# Editing a minibinder against an archaeal thioredoxin-like domain

A surface that mixes greasy side chains, charged groups and exposed backbone poses several chemical problems at once. A binder has to cover the nonpolar parts while finding new partners for any polar groups it takes out of water. The site studied here, on a thioredoxin-like fold domain-containing protein from Archaea, had this character, with hydrophobic helical surfaces beside a strand edge and several acidic residues.

Target sequence: MSTFLSDIIDLSRGEPKISSDLKEQVRSISFPVHIQVFITPQCPYCPPAVKLAHDFAMLNPNVTGDMVEVTEFPALSEKYNVMGVPKTVINETLELEGAYPVDVVLKKILELKP

Starting minibinder, 93 residues: QILLRIFRYLYYYANGKGRSPNSRPLLSEKRYKKFIEIFSKEFFLKKRSDSKGNLYYELEIPIESSNGREYLIIEIYKSKDGEAQTYLEIYRR

Computed backbone of the complex, before any changes:
């Protein structure tokens, strides 16, 4: 248990490294963005995907980031045909399987601008 | 086992200080009830409701840091009116 708490504390030491240029692009998003990140509790690659959604939501009030545990939300998981985790769904249309770098996700979000 | 489940959620959100109400670890109805049951047995939960009937449960977990004592705040929110979103909010204070 204490080792687990130590790991949480270590992960909380600072903001993830997002370049100031990328932060400004996230802050400039002018339309609603809803990010859904599907995870399981045992998934070792899910934390970076969740962290990305969290950080975007911290930087811009237009961005909402949901963490969705697949087995607790079977209808939602079926709607987006979630077969592996992490899976990120943005504005109910853009689907990303796996974890991607911040700049890749941001570029795809900006392409959704109405 | 109970604490392990809780700390897996904390693992995702153990950042520096600050609230992010737009960052929402979602809870199913089953998970919501389970968290309330578990937290009530091991912690003192502060319960409140607003004028619309939304329910808020909050607990504070003290943690030691090099800057003295800090608190990890866990807040559980449940909307009464058909909003459907039930979620955790986790942050440091």
């Amino acid at each position: 248990m204490s080792t687990f708490l130590s790991d949480i504390i270590d992960l909380s030491r600072g903001e993830p490294k997002i370049s100031s240029d990328l932060k400004e692009q996230v802050r400039s998003i002018s339309f609603p963005v809803h990010i859904q990140v599907f995870i399981t509790p045992q998934c070792p690659y899910c934390p970076p995907a969740v962290k990305l959604a969290h950080d975007f939501a911290m930087l811009n009030p237009n961005v909402t980031g949901d963490m969705v545990e697949v087995t607790e939300f079977p209808a939602l998981s079926e709607k987006y045909n979630v077969m592996g985790v992490p899976k990120t769904v943005i504005n109910e249309t853009l689907e990303l399987e796996g974890a991607y770098p911040v700049d890749v996700v941001l570029k795809k979000i900006l392409e959704l601008k109405p | 086992q109970i604490l392990l489940r809780i700390f897996r959620y904390l693992y995702y959100y153990a950042n520096g200080k600050g609230r992010s109400p737009n960052s929402r670890p979602l809870l199913s109805e089953k998970r919501y009830k389970k968290f309330i049951e578990i937290f009530s047995k091991e912690f003192f939960l502060k319960k409140r409701s607003d004028s619309k009937g939304n329910l808020y449960y909050e607990l504070e977990i003290p943690i030691e840091s090099s800057n003295g004592r800090e608190y990890l705040i866990i807040e559980i929110y449940k909307s009464k009116d058909g909003e459907a979103q039930t979620y955790l909010e986790i942050y440091r204070r």

Every structure was computed, and every outcome came from comparing predicted interfaces, so nothing was measured. Each mutant was built on the best design so far, called the incumbent, and judged against it. Residues belong to the binder unless marked as the target's.

## Isoleucine in place of Leu4, lysine in place of Pro25

Against the incumbent, this mutant's predicted binding was about equivalent. Pro25 had only grazed target Met67, whereas lysine packed against it and formed a salt bridge with target Glu72. However, Ile4 lost leucine's contact with target Phe4, and the binder shifted. Gains and losses may have cancelled, and neither edit was kept.

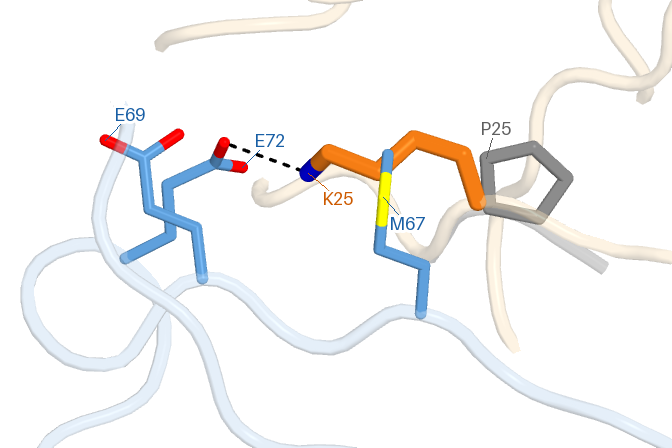
Lysine in place of Pro25, with the old side chain gray, the new one orange, and target Met67, Glu69 and Glu72 blue. Only one of the repeated predictions is pictured each time, with dashes for its possible hydrogen bonds; the text follows the consensus of the predictions, so the two can differ.

## Aspartate in place of Tyr13, methionine in place of Ser28

In the modelled complex, these edits sharply reduced affinity, and both were dropped. Tyr13 had rested on target Val50 and Met67, and Ser28 had hydrogen-bonded to target Glu72. The mutant could not be placed reliably. A charge on a hydrophobic patch and a missing hydrogen bond were both plausible costs.

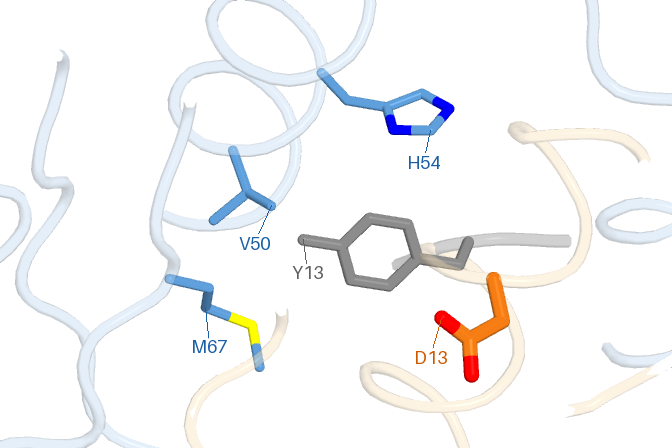
Aspartate in place of Tyr13, with target Val50, His54 and Met67.

## Aspartate in place of Arg8, arginine in place of Ser28

Predicted binding was greatly weakened relative to the incumbent, which stayed. Arg8, in the first helix, had only brushed target Phe4 and Gln42, while Ser28 sat in a loop against target Glu72 and Phe73. Arginine might seem suited to a glutamate neighbour, but perhaps it lacked room. With no dependable pose, the cause remained open.

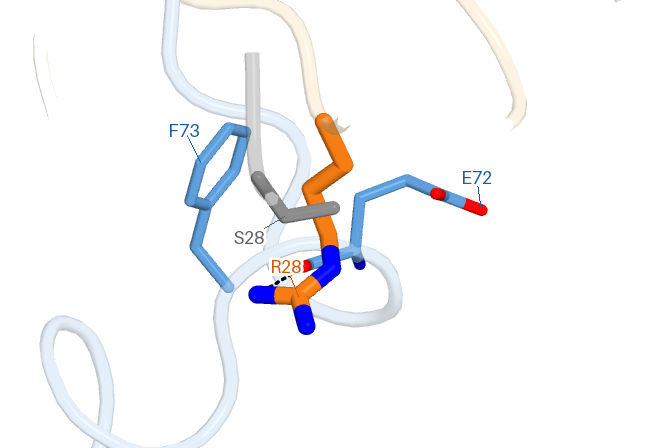
Arginine in place of Ser28, with target Glu72 and Phe73.

## Glutamate in place of Phe7, glycine in place of Arg8

This mutant was predicted to bind far more weakly than the incumbent and was discarded. Phe7 had lain against target Phe4, Leu5 and Ile8, an unwelcoming setting for a carboxylate. Glycine may also have loosened the first helix, though no convincing complex emerged to show it.

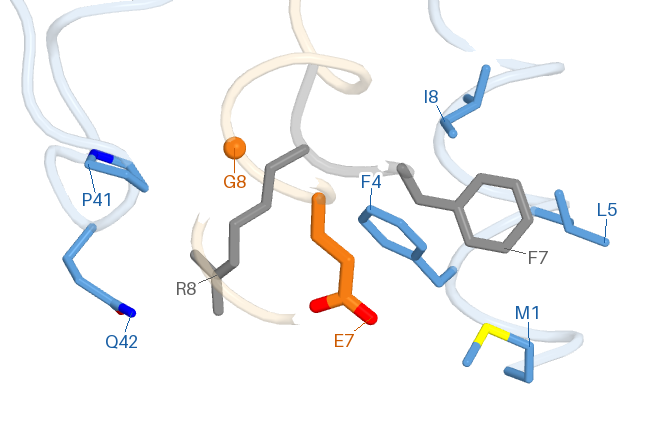
Glutamate in place of Phe7 and glycine in place of Arg8, overlaid on the earlier pose, with target Phe4, Leu5, Ile8 and Gln42.

## Alanine in place of Phe7, leucine in place of Arg92

The pair was strongly affinity-reducing in the prediction and was rejected. Arg92 had made only glancing contact with target Ile9, so the loss of Phe7's ring from the hydrophobic patch was the likelier cause. The mutant's placement was too uncertain to check this.

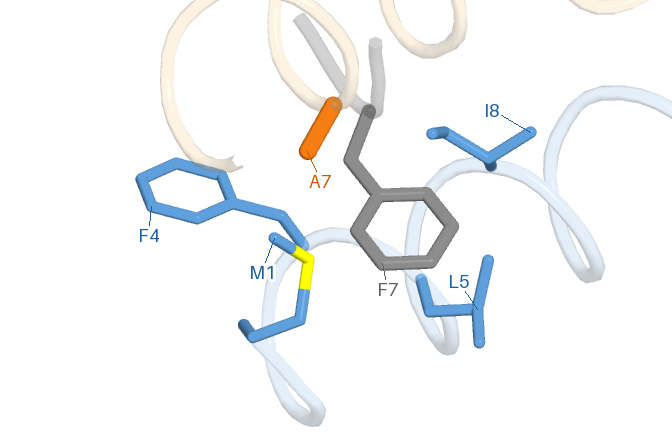
Alanine in place of Phe7, with target Phe4, Leu5 and Ile8.

## Glycine in place of Ala14, glutamine in place of Arg24

Computed binding fell far below the incumbent's, and neither edit survived. Arg24 had paired its backbone with target Gly65 and Met67 and formed a salt bridge with target Asp66, which neutral glutamine cannot do. Ala14 had scarcely reached target Ser12, but glycine could have made its loop more flexible. No trustworthy pose was found.

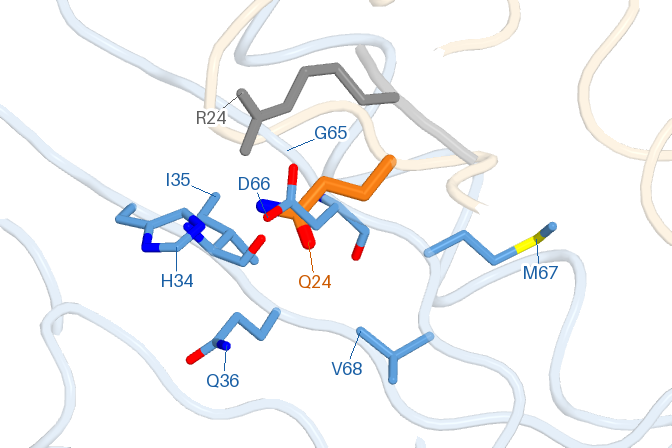
Glutamine in place of Arg24, overlaid on the earlier pose, with target Gly65, Asp66 and Met67.

## Valine in place of Pro25, tyrosine in place of Ala84

Against the incumbent, predicted binding was far stronger. Val25 packed against target Met67, and its neighbours gained contacts: Arg24 a backbone hydrogen bond to target His54, and Leu26 packing with target Val68. Valine suits a strand better than proline does, so it may have settled this segment, although the first helix gave up some packing.

Tyr84, in a loop, had no consistent target contact at this stage, but its contribution could not be separated from valine's. Both edits were carried forward.

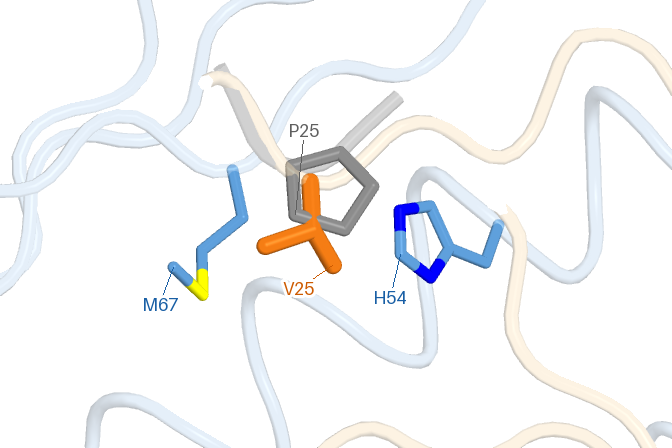
Valine in place of Pro25, with target His54 and Met67.

## Methionine in place of both Tyr12 and Arg92

In the modelled complex, these edits enhanced affinity. In the incumbent, Tyr12 on the first helix had touched target Leu11, and Arg92 on the last strand had hydrogen-bonded to target Ser12. Met12 instead met target Pro47, Met92 lay against target Arg13, and Leu4 and Phe7 gained packing. Flexible nonpolar side chains may have fitted these surfaces more closely. This mutant became the incumbent.

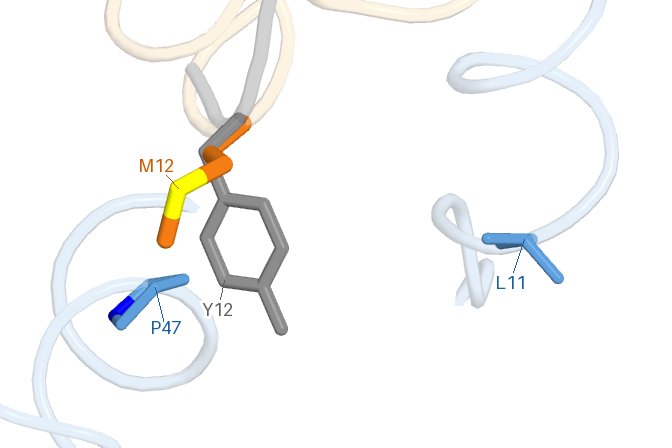
Methionine in place of Tyr12, with target Leu11 and Pro47.

## Alanine in place of Ser23, leucine in place of Met92

Predicted binding was essentially unchanged, so the incumbent stayed. On the first strand, Ala23 lost serine's hydrogen bond to the backbone of target His54 but still packed against that residue. Leu92 kept the contact with target Arg13. The serine hydroxyl therefore seemed dispensable.

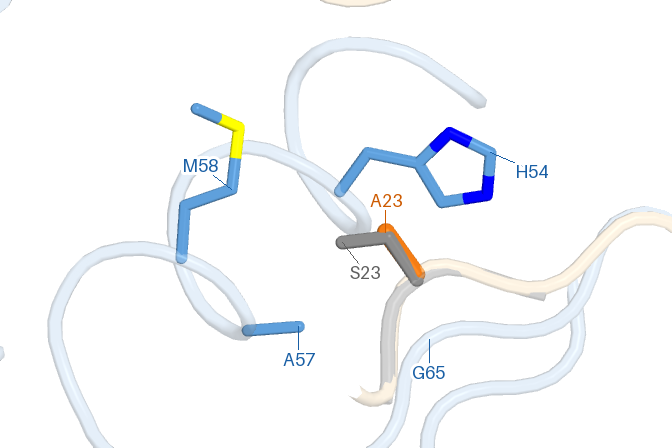
Alanine in place of Ser23, with target His54, Ala57 and Met58.

## Glycine in place of Ala14, asparagine in place of Ser20

Compared with the incumbent, this mutant was far weaker in computed binding and was set aside. Local contacts did not explain why: position 14 still skimmed target Arg13, and position 20 still rested on target Met58. Leu4, Arg8 and Tyr9 lost packing, suggesting that a change in the loop had disturbed the preceding helix.

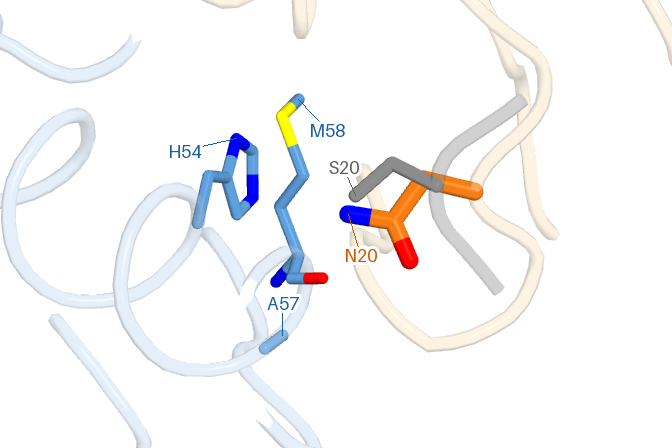
Asparagine in place of Ser20, with target His54, Ala57 and Met58.

## Alanine in place of Phe7, glycine in place of Ala14

These edits greatly reduced modelled affinity and were not kept. Ala7 touched target Phe4, where Phe7 had reached target Leu5, and the first helix again lost contacts with target Ile8 and Pro41. Both a smaller hydrophobic side chain and a looser loop could have contributed.

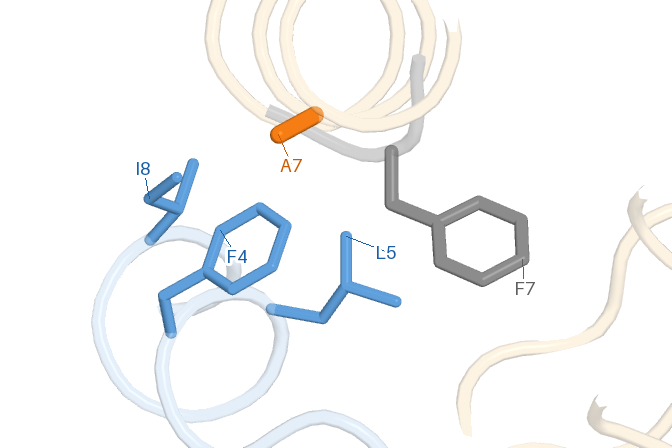
Alanine in place of Phe7, with target Phe4, Leu5 and Ile8.

## Alanine in place of Arg19, tyrosine in place of Arg24

Binding was predicted to be severely weakened, and the incumbent stood. The mutant had no credible docked arrangement. Arg19 had made no lasting target contact, so suspicion fell on Arg24: tyrosine, like glutamine earlier, could not replace its salt bridge with target Asp66.

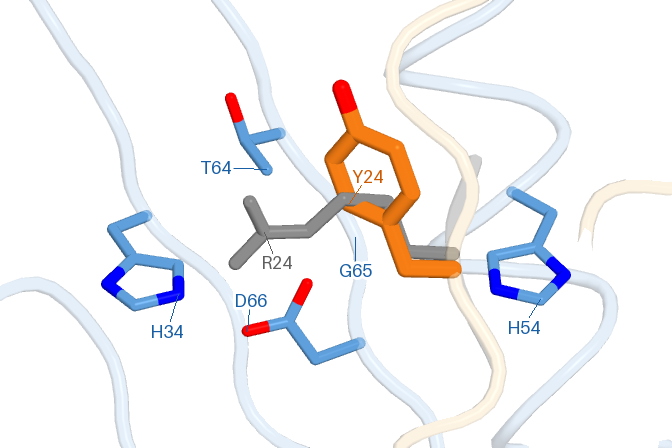
Tyrosine in place of Arg24, with target Thr64, Gly65 and Asp66.

## Asparagine in place of Ser20, glutamine in place of Asn67

Against the incumbent, predicted binding was roughly equivalent, and neither edit was adopted. Asn20 kept the packing with target Met58 and added a hydrogen bond to the backbone of target Ala57. Binder position 67 made no regular contact with either side chain. Because Asn20 was tolerated here, Gly14 became the likelier cause of their earlier joint loss.

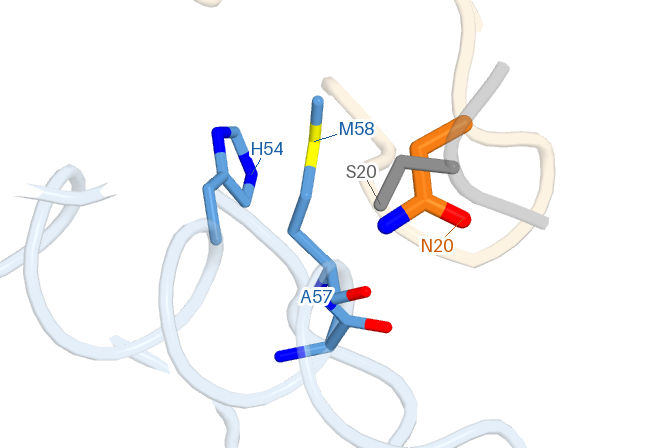
Asparagine in place of Ser20, with target His54, Ala57 and Met58.

## Valine in place of Gly16, leucine in place of Phe39

In the computed complex, this pair cut affinity sharply and was rejected. Neither original residue had consistently touched the target, nor did Leu39. Val16 reached target Met58, but the binder shifted and lost contacts with target Ile8 and Pro41. The loop may have needed glycine's backbone freedom, or the second helix may have needed Phe39 for internal packing.

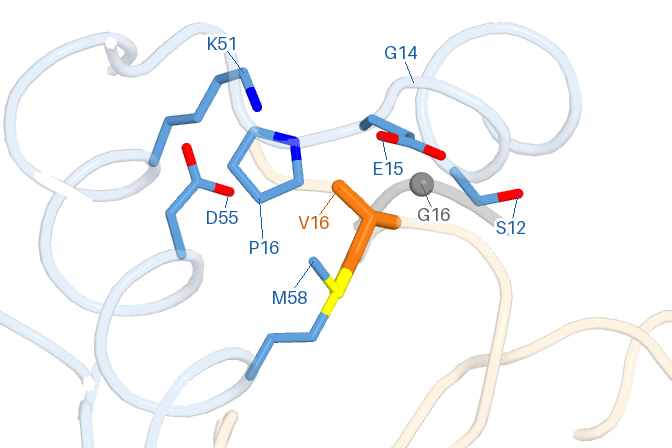
Valine in place of Gly16, with target Ser12, Asp55 and Met58.

## Proline in place of Ser23, leucine in place of Met92

Predicted binding dropped far below that of the incumbent, which remained. No reliable pose emerged, but Leu92 had been tolerated alongside Ala23, which pointed to proline. Its ring restricts the backbone and removes the amide hydrogen, and it probably distorted the strand that paired with the target.

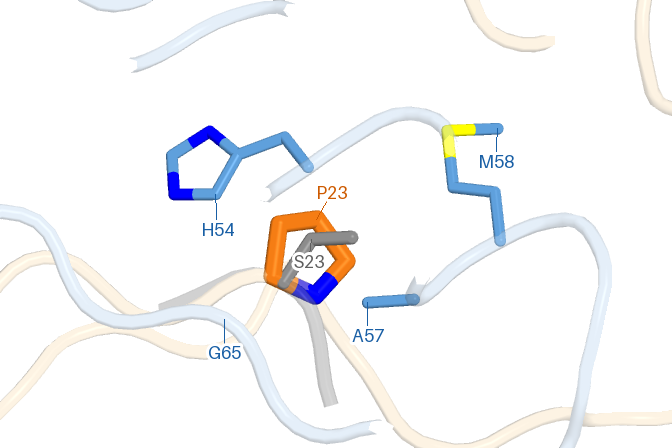
Proline in place of Ser23, with target His54, Ala57 and Gly65.

## Tyrosine in place of Arg8, histidine in place of Ser23

This mutant was expected to bind much more weakly than the incumbent and was dropped. Tyr8 met target Ile39 and Pro41, whereas Arg8 had lain on target Ile8. His23 still touched target His54 but lost the hydrogen bond, and the binder moved. Since alanine had lost that bond harmlessly, histidine's bulk or the new tyrosine offered a better explanation.

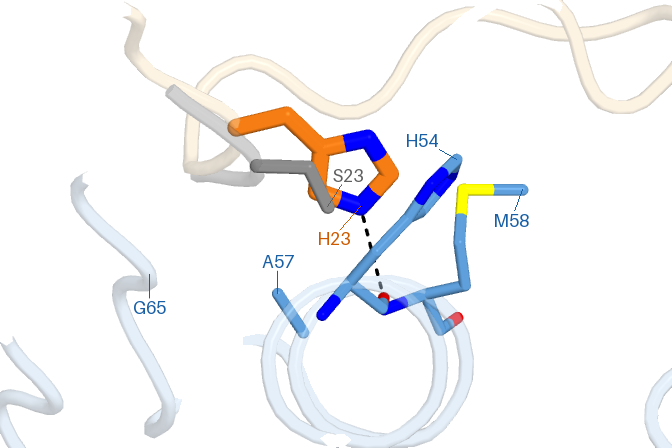
Histidine in place of Ser23, with target His54, Ala57 and Met58.

## Phenylalanine in place of Leu3, leucine in place of Tyr13

These first-helix edits were strongly affinity-reducing in the model and were discarded. Phe3 made fuller contact with target Met1, but Leu13 touched target His54 instead of tyrosine's patch of target Pro47, Val50 and Met67. The binder shifted, and Leu4 lost its packing. Hydrophobic character alone seemed insufficient at position 13.

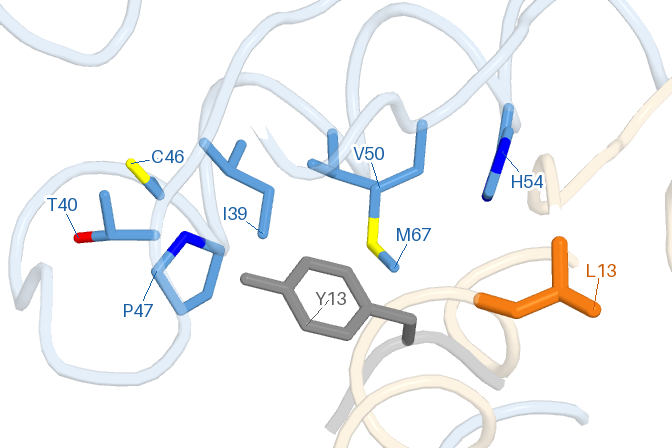
Leucine in place of Tyr13, with target Pro47, Val50, His54 and Met67.

## Valine in place of Tyr13, asparagine in place of Pro62

Computed binding was greatly weakened relative to the incumbent, and neither edit was kept. In a shifted pose, Val13 touched target His54 and Met67 but missed target Pro47 and Val50. Asn62, on the third strand, lost proline's contact with target Ser2. Valine, like leucine, may have lacked tyrosine's reach, although neither was tested alone.

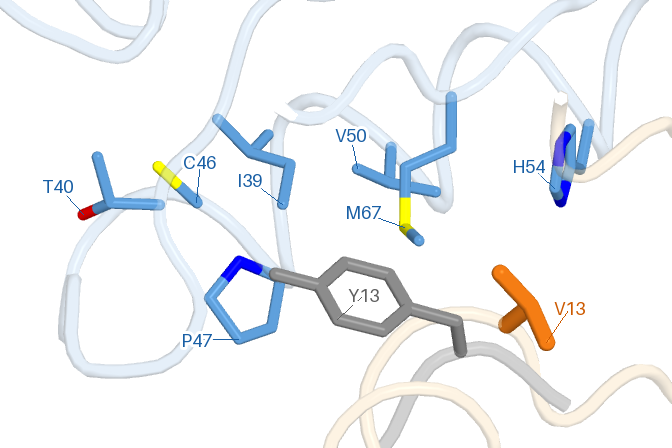
Valine in place of Tyr13, with target Pro47, Val50, His54 and Met67.

## The resulting design

The best design carried methionine in place of Tyr12 and Arg92, valine in place of Pro25, and tyrosine in place of Ala84. It was predicted to bind far better than the start. Its interface was modelled with confidence, and in it Tyr84 rested against target Phe73 and Leu76.

Final sequence: QILLRIFRYLYMYANGKGRSPNSRVLLSEKRYKKFIEIFSKEFFLKKRSDSKGNLYYELEIPIESSNGREYLIIEIYKSKDGEYQTYLEIYMR

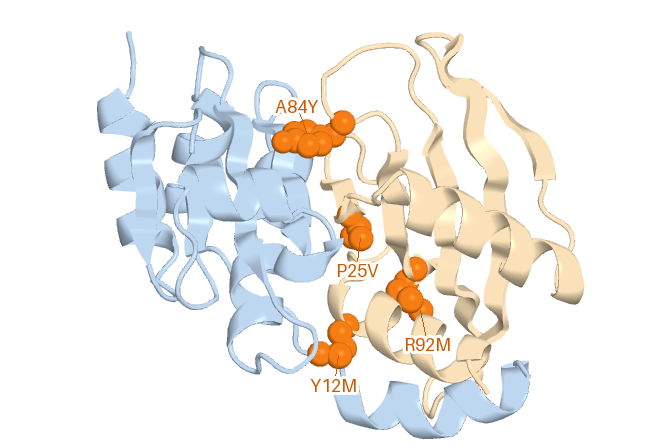
The whole final complex, with the target pale blue, the binder pale orange, and side chains that differ from the start as orange spheres.

## What this target wants from a binder

The predictions favored a binder strand paired with the backbone of target Gly65 and Met67. Along it, they preferred a small residue, serine or alanine, at position 23, arginine at 24 facing target Asp66, and valine at 25 against target Met67. Leu26 covered target Val68 and Phe73, and Arg31 formed salt bridges with target Glu69 and Glu72, though neither binder residue was varied.

They also favored a helix covering the hydrophobic surface, with aromatic Phe7 near target Leu5, methionine at 12 on target Pro47, and Tyr13 spanning target Pro47, Val50 and Met67. Elsewhere, serine at 28 suited target Glu72, and either methionine or leucine served at 92.

Large predicted losses accompanied acidic or smaller residues at 7 and 13, glycine at 14, valine at 16, proline or histidine at 23, long side chains at 28, and replacement of Arg8 or Arg24. These are the edits to avoid first, bearing in mind that edits always came in pairs, so preferences at single positions remain inferences.